# Mutating a minibinder against ferredoxin

The target was ferredoxin from Alphaproteobacteria.

Target sequence: MSHIVVIDENGDEHELDAPEGWRVMEIIRDHGLRMKGLCDGAMACATCCVELDPHWADKVPGRTDDEEAMLDTIADVGPNSRLSCQLLFSDDLAGLRVTLRNDDAEDEISPAASRAA

Starting binder sequence: PSEFERRMRELLRRMRRLLSDPDFFDSEESQRRFLELLEEVGRLFVEYVKAARRRGRPISPEARRILRELHRIMEEYHERKRRVEEERRRQ

Predicted starting complex, target first:
């Protein structure tokens, strides 16, 4: 079984078995780590947001326009912020490395058009 | 109310009705219908966000209220799913 590496909100690393075709959000949540993914990938929230390790940035399919729009609704979005529900695992991504965000205590969509919050 | 608000409230009402059925987690058809409604909610919301950003407008207080209701529905869904899965493991 291929795996992904997840750095949790406390900075601890976890090696998670990753089934082919699963969303990265689903893998993280299935292992009991802190992943709300409240809307189950429907893009009505951004609670599945993770930070992709920069080494992986050019190996993962890029953001769609829809993902970009949703990411713009939350604070502190960086170039490697991704909605993990939009990342499908395949064996080509074995060893994929992501870091969980610490900001789900503010689970509401921030004021619209905030880019610098 | 706006067309976005009317359609979103209709979709949420249908989702809540499905989830209120005690047999919801025993019916593959009901679960599929719930997912289809959720996906439509997502499509509508993304289009709303894109339109608001093109016009430099914030997400309205009413849209935020509607999304909070969606989030409560989804919290209930996940909690019930967890309970059902635990009960099935004990059997």
């Amino acid at each position: 079984m291929s795996h992904i590496v997840v750095i949790d909100e406390n900075g601890d690393e976890h090696e998670l078995d990753a089934p082919e075709g699963w969303r990265v959000m689903e893998i993280i949540r299935d292992h009991g780590l802190r992943m709300k993914g409240l809307c189950d990938g429907a893009m009505a929230c951004a609670t599945c947001c993770v930070e992709l390790d920069p080494h992986w940035a050019d190996k993962v399919p890029g953001r769609t326009d829809d993902e970009e729009a949703m990411l713009d609704t939350i604070a502190d979005v960086g170039p490697n912020s991704r909605l993990s529900c939009q990342l499908l695992f395949s064996d080509d991504l074995a060893g994929l490395r992501v870091t969980l965000r610490n900001d789900d205590a503010e689970d509401e969509i921030s004021p619209a058009a905030s880019r610098a919050a | 109310p706006s067309e976005f608000e009317r359609r979103m409230r209709e979709l949420l009402r249908r989702m809540r009705r499905l989830l209120s059925d005690p047999d919801f987690f025993d019916s593959e058809e009901s679960q599929r219908r719930f997912l289809e409604l959720l996906e439509e909610v997502g499509r509508l919301f993304v289009e709303y966000v894109k339109a608001a950003r093109r016009r430099g407008r914030p997400i309205s207080p009413e849209a935020r209220r509607i999304l909070r209701e969606l989030h409560r529905i989804m919290e209930e869904y996940h909690e019930r799913k967890r309970r059902v899965e635990e009960e099935r493991r004990r059997q």

All structures and effects on binding described here were computed, and none was tested by experiment.

1. The I59Y candidate was predicted to engage the target about as well as the starting design, which remained the reference. In a binder loop, Ile59 had rested against target Thr73, whereas the tyrosine lay against target Pro111. Trading one packing partner for another seemed to bring no net gain.

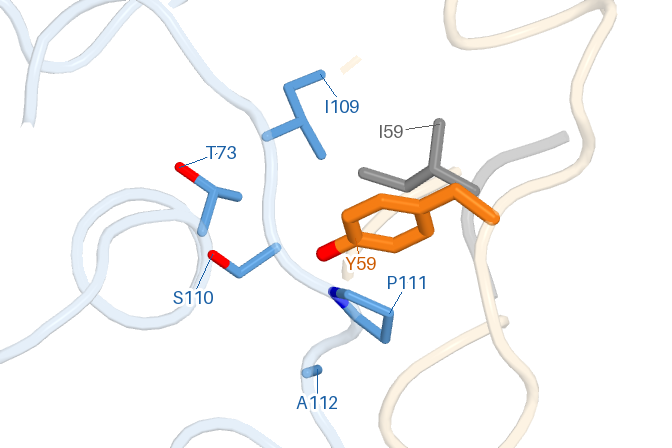
I59Y is shown with the old side chain in gray, the new one in orange, and target residues including Thr73 and Pro111 in blue. Dashes in these pictures mark polar contacts in a single prediction; the discussion ignores those that don't recur across predictions.

2. R43F in the binder was expected to leave affinity intact, and the reference stayed the same. Arg43, on helix 2, had no lasting contact with the target, and the phenylalanine only grazed target Ala42. The ring probably buried too little surface to matter.

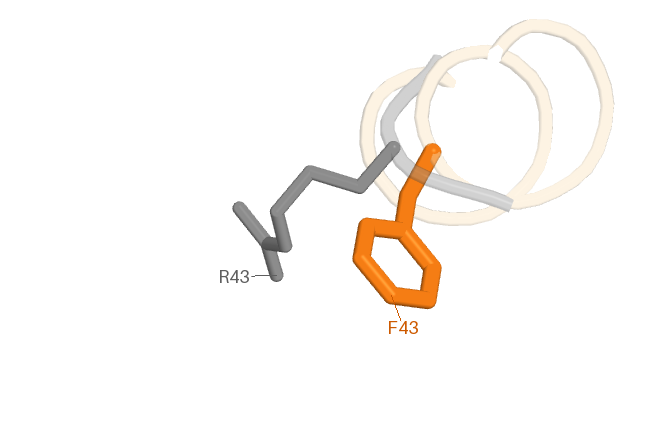
R43F is shown with no target residue near enough to draw.

3. According to the prediction, E75H made the binder no better or worse at holding the target, so it was not kept. Glutamate and histidine both leaned on target Leu38 from helix 3. The mutation removed a negative charge near target Asp107, but that repulsion had apparently cost little.

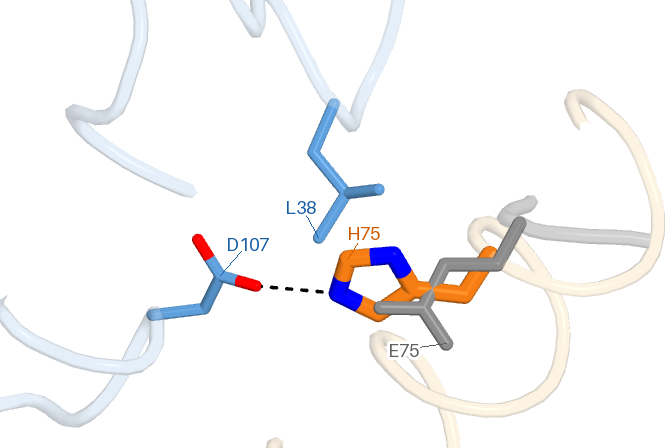
E75H is shown with target Leu38 and Asp107.

4. The model suggested that M74F left affinity lower than before, and the candidate was dropped. Met74, on binder helix 3, had touched target Leu38, and the phenylalanine also reached target Cys39 and Ala44. Wider contact did not mean a better fit, perhaps because a rigid ring could not follow this target loop as a flexible methionine could.

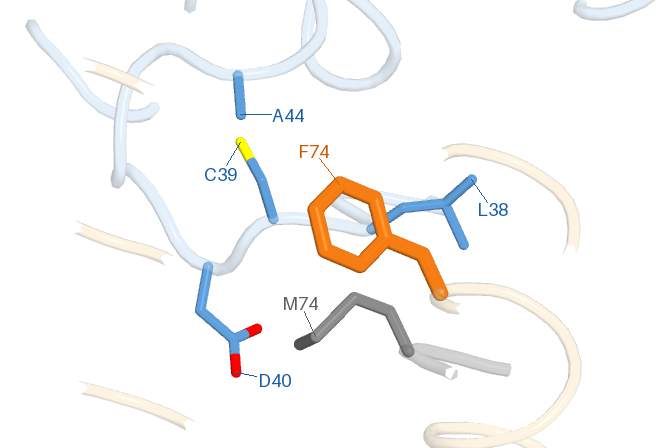
M74F is shown with target Leu38, Cys39, Asp40 and Ala44.

5. The E39Y candidate was predicted to engage the target more strongly and became the reference. Glu39, on binder helix 2, had only brushed target Ala42. The tyrosine lay across target Gly41 and Ala42 and formed hydrogen bonds with target Arg23 and the backbone of target Asp40. A flat ring with a polar tip plausibly suited this loop's small residues and accessible backbone. Binder Glu75 also no longer sat near the like charge of target Asp107.

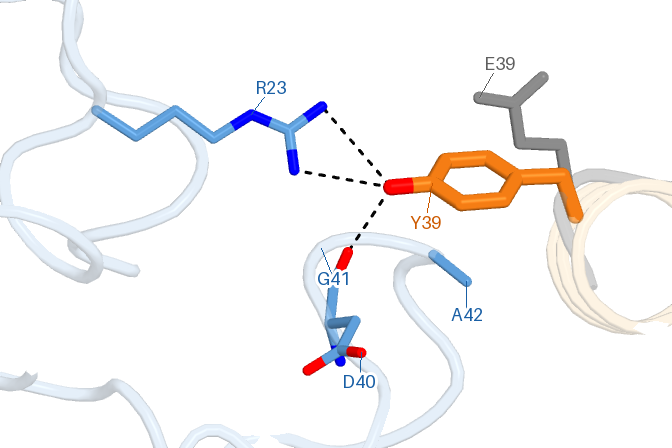
E39Y is shown with target Arg23, Asp40, Gly41 and Ala42.

6. P58R was expected to leave affinity unchanged, so the reference still carried only E39Y. Pro58, in the binder loop, had no regular partner on the target, while the arginine reached target Ala117. That residue ended the chain, and contact with a probably mobile tail may have been worth little.

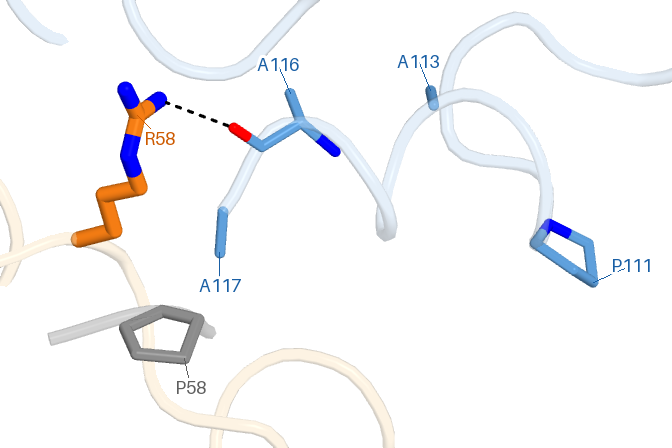
P58R is shown with target Pro111, Ala113, Ala116 and Ala117.

7. According to the prediction, M74I made the binder worse at holding the target, and it was discarded. Isoleucine still met target Leu38, but binder His71 lost its contact with that residue, and binder Arg64 parted from target Ile109. With phenylalanine also disfavored, this helix 3 position appeared to prefer methionine's unbranched, adaptable side chain.

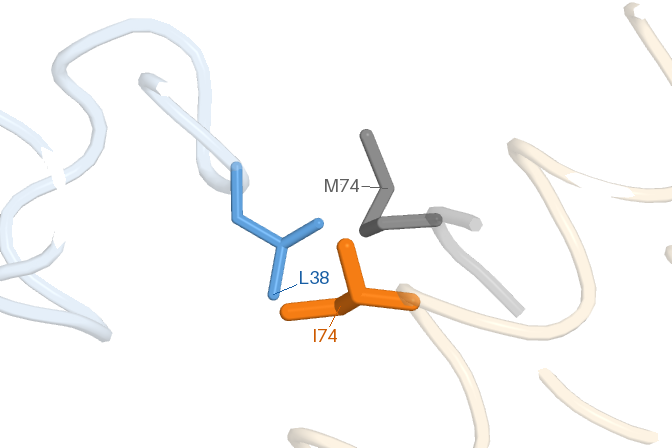
M74I is shown with target Leu38.

8. The model suggested that R72K left affinity where it was, and the reference stood. Neither side chain made sustained contact with the target from this site on binder helix 3, and the positive charge was conserved. Binder Arg64 again lost target Ile109, hinting that this loss alone had not caused the setback with M74I.

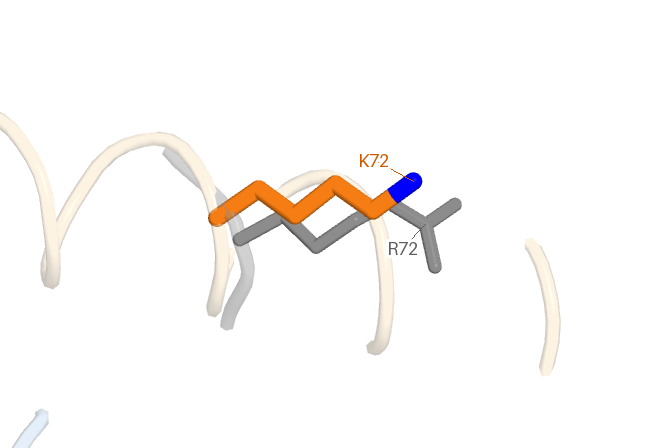
R72K is shown with no target residue within drawing distance.

9. The L38K candidate's predicted engagement with the target faded, so leucine was retained. The binder's own Leu38, on helix 2, had sat against target Ala42. Lysine kept that contact and formed a salt bridge with target Asp40 and a hydrogen bond to its backbone. However, binder Tyr39 lost target Gly41, and binder Val49 lost target Thr73. The new bonds may not have repaid the lost packing and the cost of pulling a charge out of water.

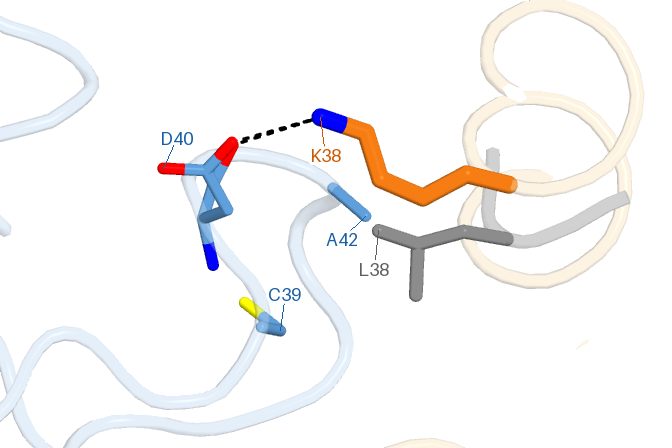
L38K is shown with target Cys39, Asp40 and Ala42.

10. V46K in the binder was expected to lower affinity and was not carried forward. From helix 2, both side chains contacted target Met43, Asp66 and Met70, and lysine added a salt bridge to that aspartate. Meanwhile, binder Tyr39 lost target Arg23 and Gly41, and binder His71 lost a hydrogen bond to the backbone of target Ala44. A long, charged residue probably fitted poorly beside the nonpolar methionines.

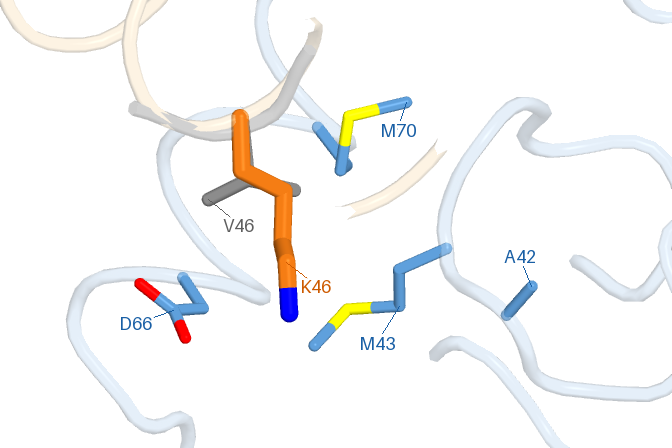
V46K is shown with target Ala42, Met43, Asp66 and Met70.

11. According to the prediction, P58A neither tightened nor loosened the binder's hold, and proline stayed. The alanine touched target Arg115, where proline had lacked a stable contact, and binder Arg64 lost target Ile109. As with arginine at this loop position, reaching the target's tail seemed to offer little.

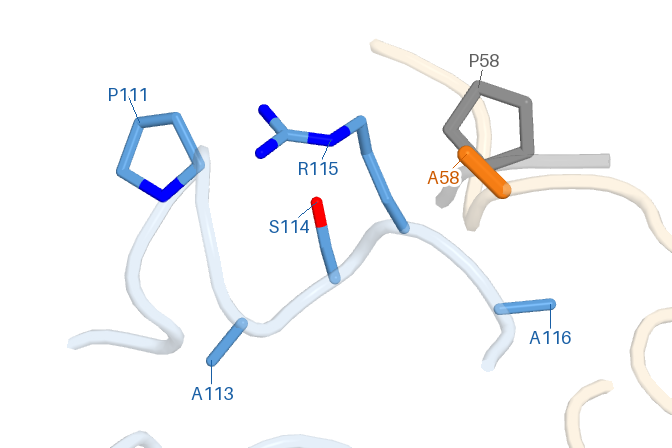
P58A is shown with target residues including Ser114, Arg115 and Ala116.

12. The model suggested that H71Y left affinity much as before, so the reference did not change. On binder helix 3, tyrosine preserved histidine's packing against target Leu38 and Cys45 but gave up the hydrogen bond to the backbone of target Ala44. Either ring apparently served, implying that this particular bond was dispensable.

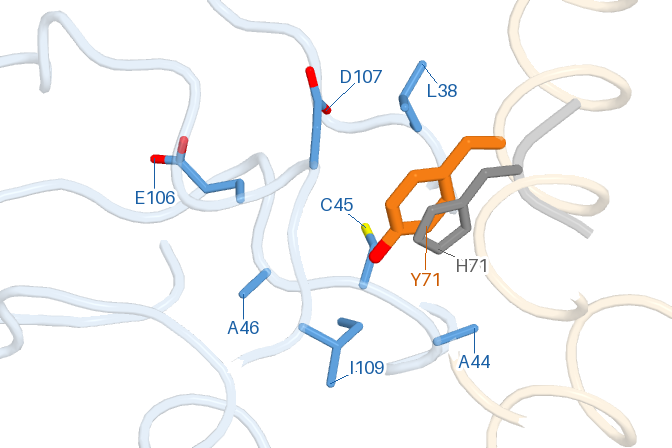
H71Y is shown with target residues including Leu38, Ala44 and Cys45.

13. The V49L candidate's predicted engagement intensified, making E39Y+V49L the reference. Val49, on binder helix 2, had contacted target Ala69 and Thr73, and the longer leucine also reached target Met70, plausibly filling this helical patch more fully. Binder Arg53 gained a salt bridge with target Glu68, and binder Leu70 met target Ala44. In exchange, binder Val46 lost target Met70, and binder Tyr39 lost target Gly41 and its hydrogen bond to the backbone of target Asp40.

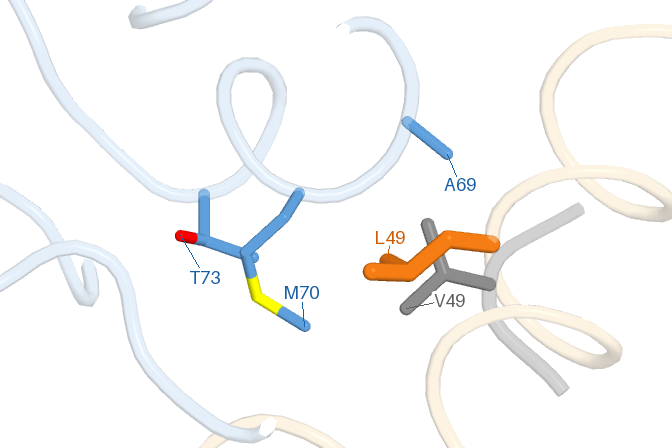
V49L is shown with target Ala69, Met70 and Thr73.

14. V46H was expected to reduce affinity and was set aside. Binder Val46 had touched target Met43 and Asp66, and histidine added target Met70 and a hydrogen bond to the backbone of target Met43. The binder shifted, restoring its Tyr39 contacts with target Asp40 and Gly41 and bringing its Arg53 against target Ala69. Yet the recent gains of binder Leu49, Arg53 and Leu70 were undone. Like lysine, histidine seemed too large or too polar here.

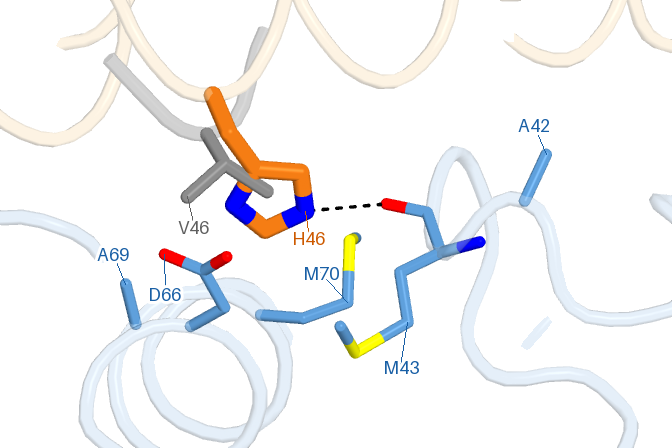
V46H is shown with target residues including Met43, Asp66 and Met70.

15. According to the prediction, A51R made no real difference to the binder's hold, and it was not adopted. Neither alanine nor arginine found a consistent partner on the target. Although it belonged to binder helix 2, this position presumably faced away from the interface.

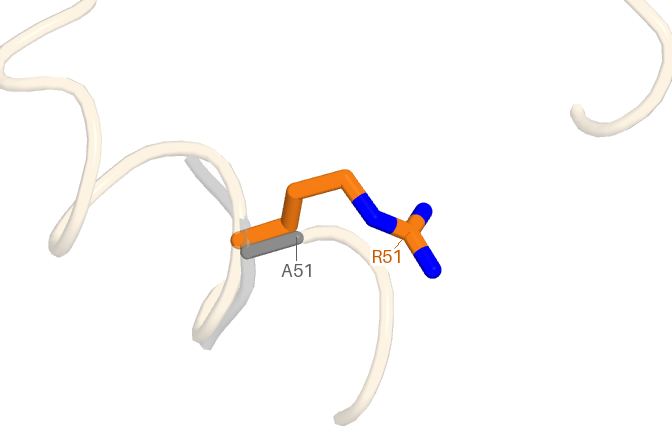
A51R is shown with no target residue close enough to include.

16. The model suggested that R53N left affinity far lower than before, so arginine stayed. Arg53, on binder helix 2, had formed salt bridges with target Glu68 and Asp72. The shorter, neutral asparagine instead made a hydrogen bond with target Arg115. Binder Leu38 also lost target Cys39, and binder Leu70 lost target Ala44. Arginine's reach and positive charge probably anchored the binder to this acidic helix.

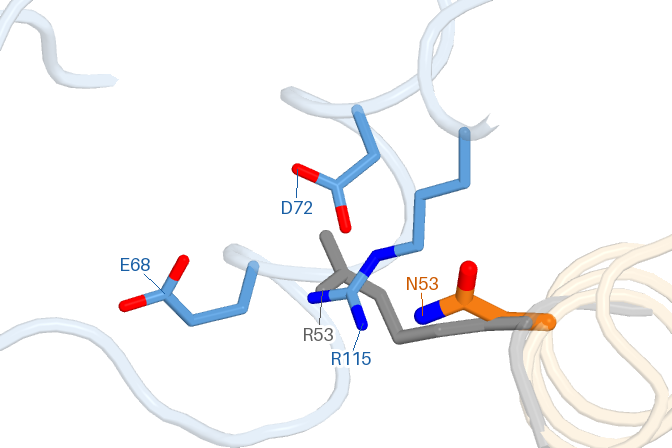
R53N is shown with target Glu68, Asp72 and Arg115.

17. The G42I candidate's predicted engagement fell sharply, and it was rejected. Gly42, on binder helix 2, had skimmed target Ala42, Met43 and Ala44. Isoleucine pressed against both alanines, but binder Leu38, Val46 and Leu70 lost target Ala42, Met43 and Ala44, respectively. The added bulk probably acted as a wedge where glycine, lacking a side chain, had let the target loop come close.

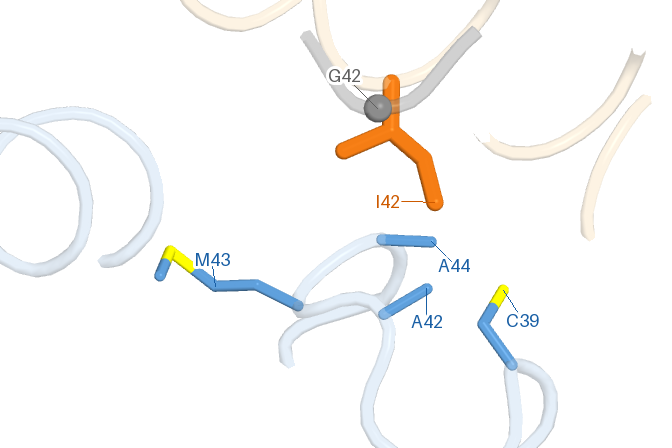
G42I is shown with target Cys39, Ala42, Met43 and Ala44.

18. L67Q in the binder was expected to raise affinity, and the reference became E39Y+V49L+L67Q. Leu67, on helix 3, had rested on target Thr73, whereas glutamine made only glancing contact with target Thr73 and Glu106. That did not itself explain the gain. However, binder Phe45 now met target Thr73, and binder Arg64 formed a hydrogen bond to that threonine's backbone, so the mutation may have let its neighbors settle more favorably.

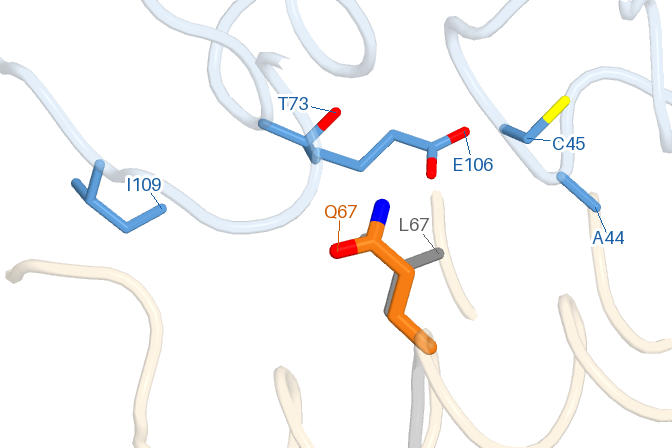
L67Q is shown with target residues including Thr73 and Glu106.

19. According to the prediction, the reversal Y39E left the binder holding the target about equally well, so tyrosine remained. By then, binder Tyr39 contacted only target Ala42. Glutamate scarcely reached that residue, and binder Val46 lost target Met43. The tyrosine's earlier advantage seemed to have faded along with its hydrogen bonds, suggesting that its value depended on the rest of the interface.

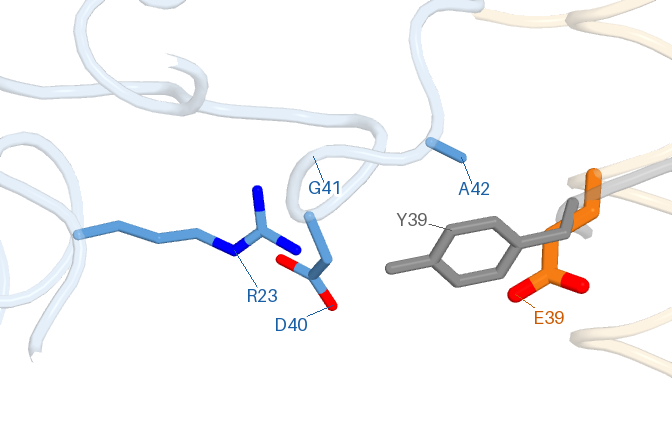
Y39E is shown with target Arg23, Asp40, Gly41 and Ala42.

The best design overall was E39Y+V49L+L67Q. It was predicted to bind far better than the starting design, and its interface was modeled with confidence.

Final binder sequence: PSEFERRMRELLRRMRRLLSDPDFFDSEESQRRFLELLYEVGRLFVEYLKAARRRGRPISPEARRIQRELHRIMEEYHERKRRVEEERRRQ

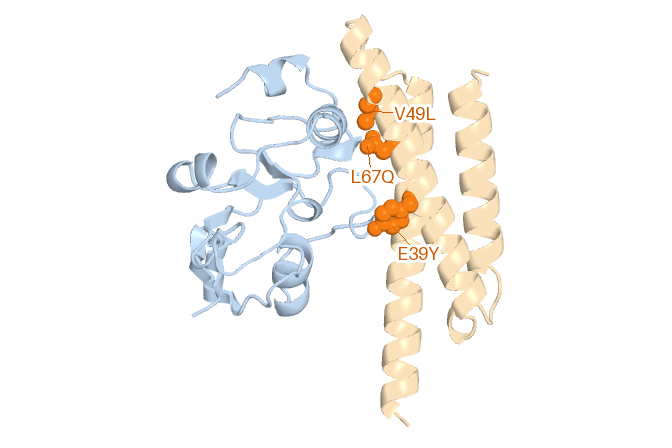
The final complex is shown with the target in pale blue, the binder in pale orange, and the side chains changed by E39Y+V49L+L67Q as orange spheres.

Along the target's acidic helix, the predictions favored nonpolar packing bordered by positive charge. Binder Phe45 and Leu49 covered target Met70 and Thr73, with leucine preferred to valine, while the compact binder Val46 fitted against target Met43 and Asp66. Binder Lys50 paired with target Asp66, and binder Arg53 with target Glu68 and Asp72. Glutamine was preferred to leucine at binder position 67, with binder Ile59 and Arg64 contacting target Thr73. Binder Phe45, Lys50 and Arg64 were never mutated, so their roles were inferred from contacts alone.

At the target loop running from Leu38 to Cys45, the predictions favored close approach: glycine at binder position 42, leucine at 38, a flexible methionine at 74, and either histidine or tyrosine at 71. Binder Leu70 and His78, also never varied, contacted target Ala44 and Leu38, respectively. Tyrosine at binder position 39 helped early but appeared optional in the final setting.

The predictions disfavored adding bulk at binder position 42 and removing the long, positive side chain at 53 most strongly. They also argued against lysine at binder position 38, larger polar residues at 46, and a ring or branched chain at 74. Mutations away from the interface or toward the target's tail brought no predicted benefit, and new salt bridges or hydrogen bonds did not rescue candidates that placed polar residues in the nonpolar sites at binder positions 38 and 46.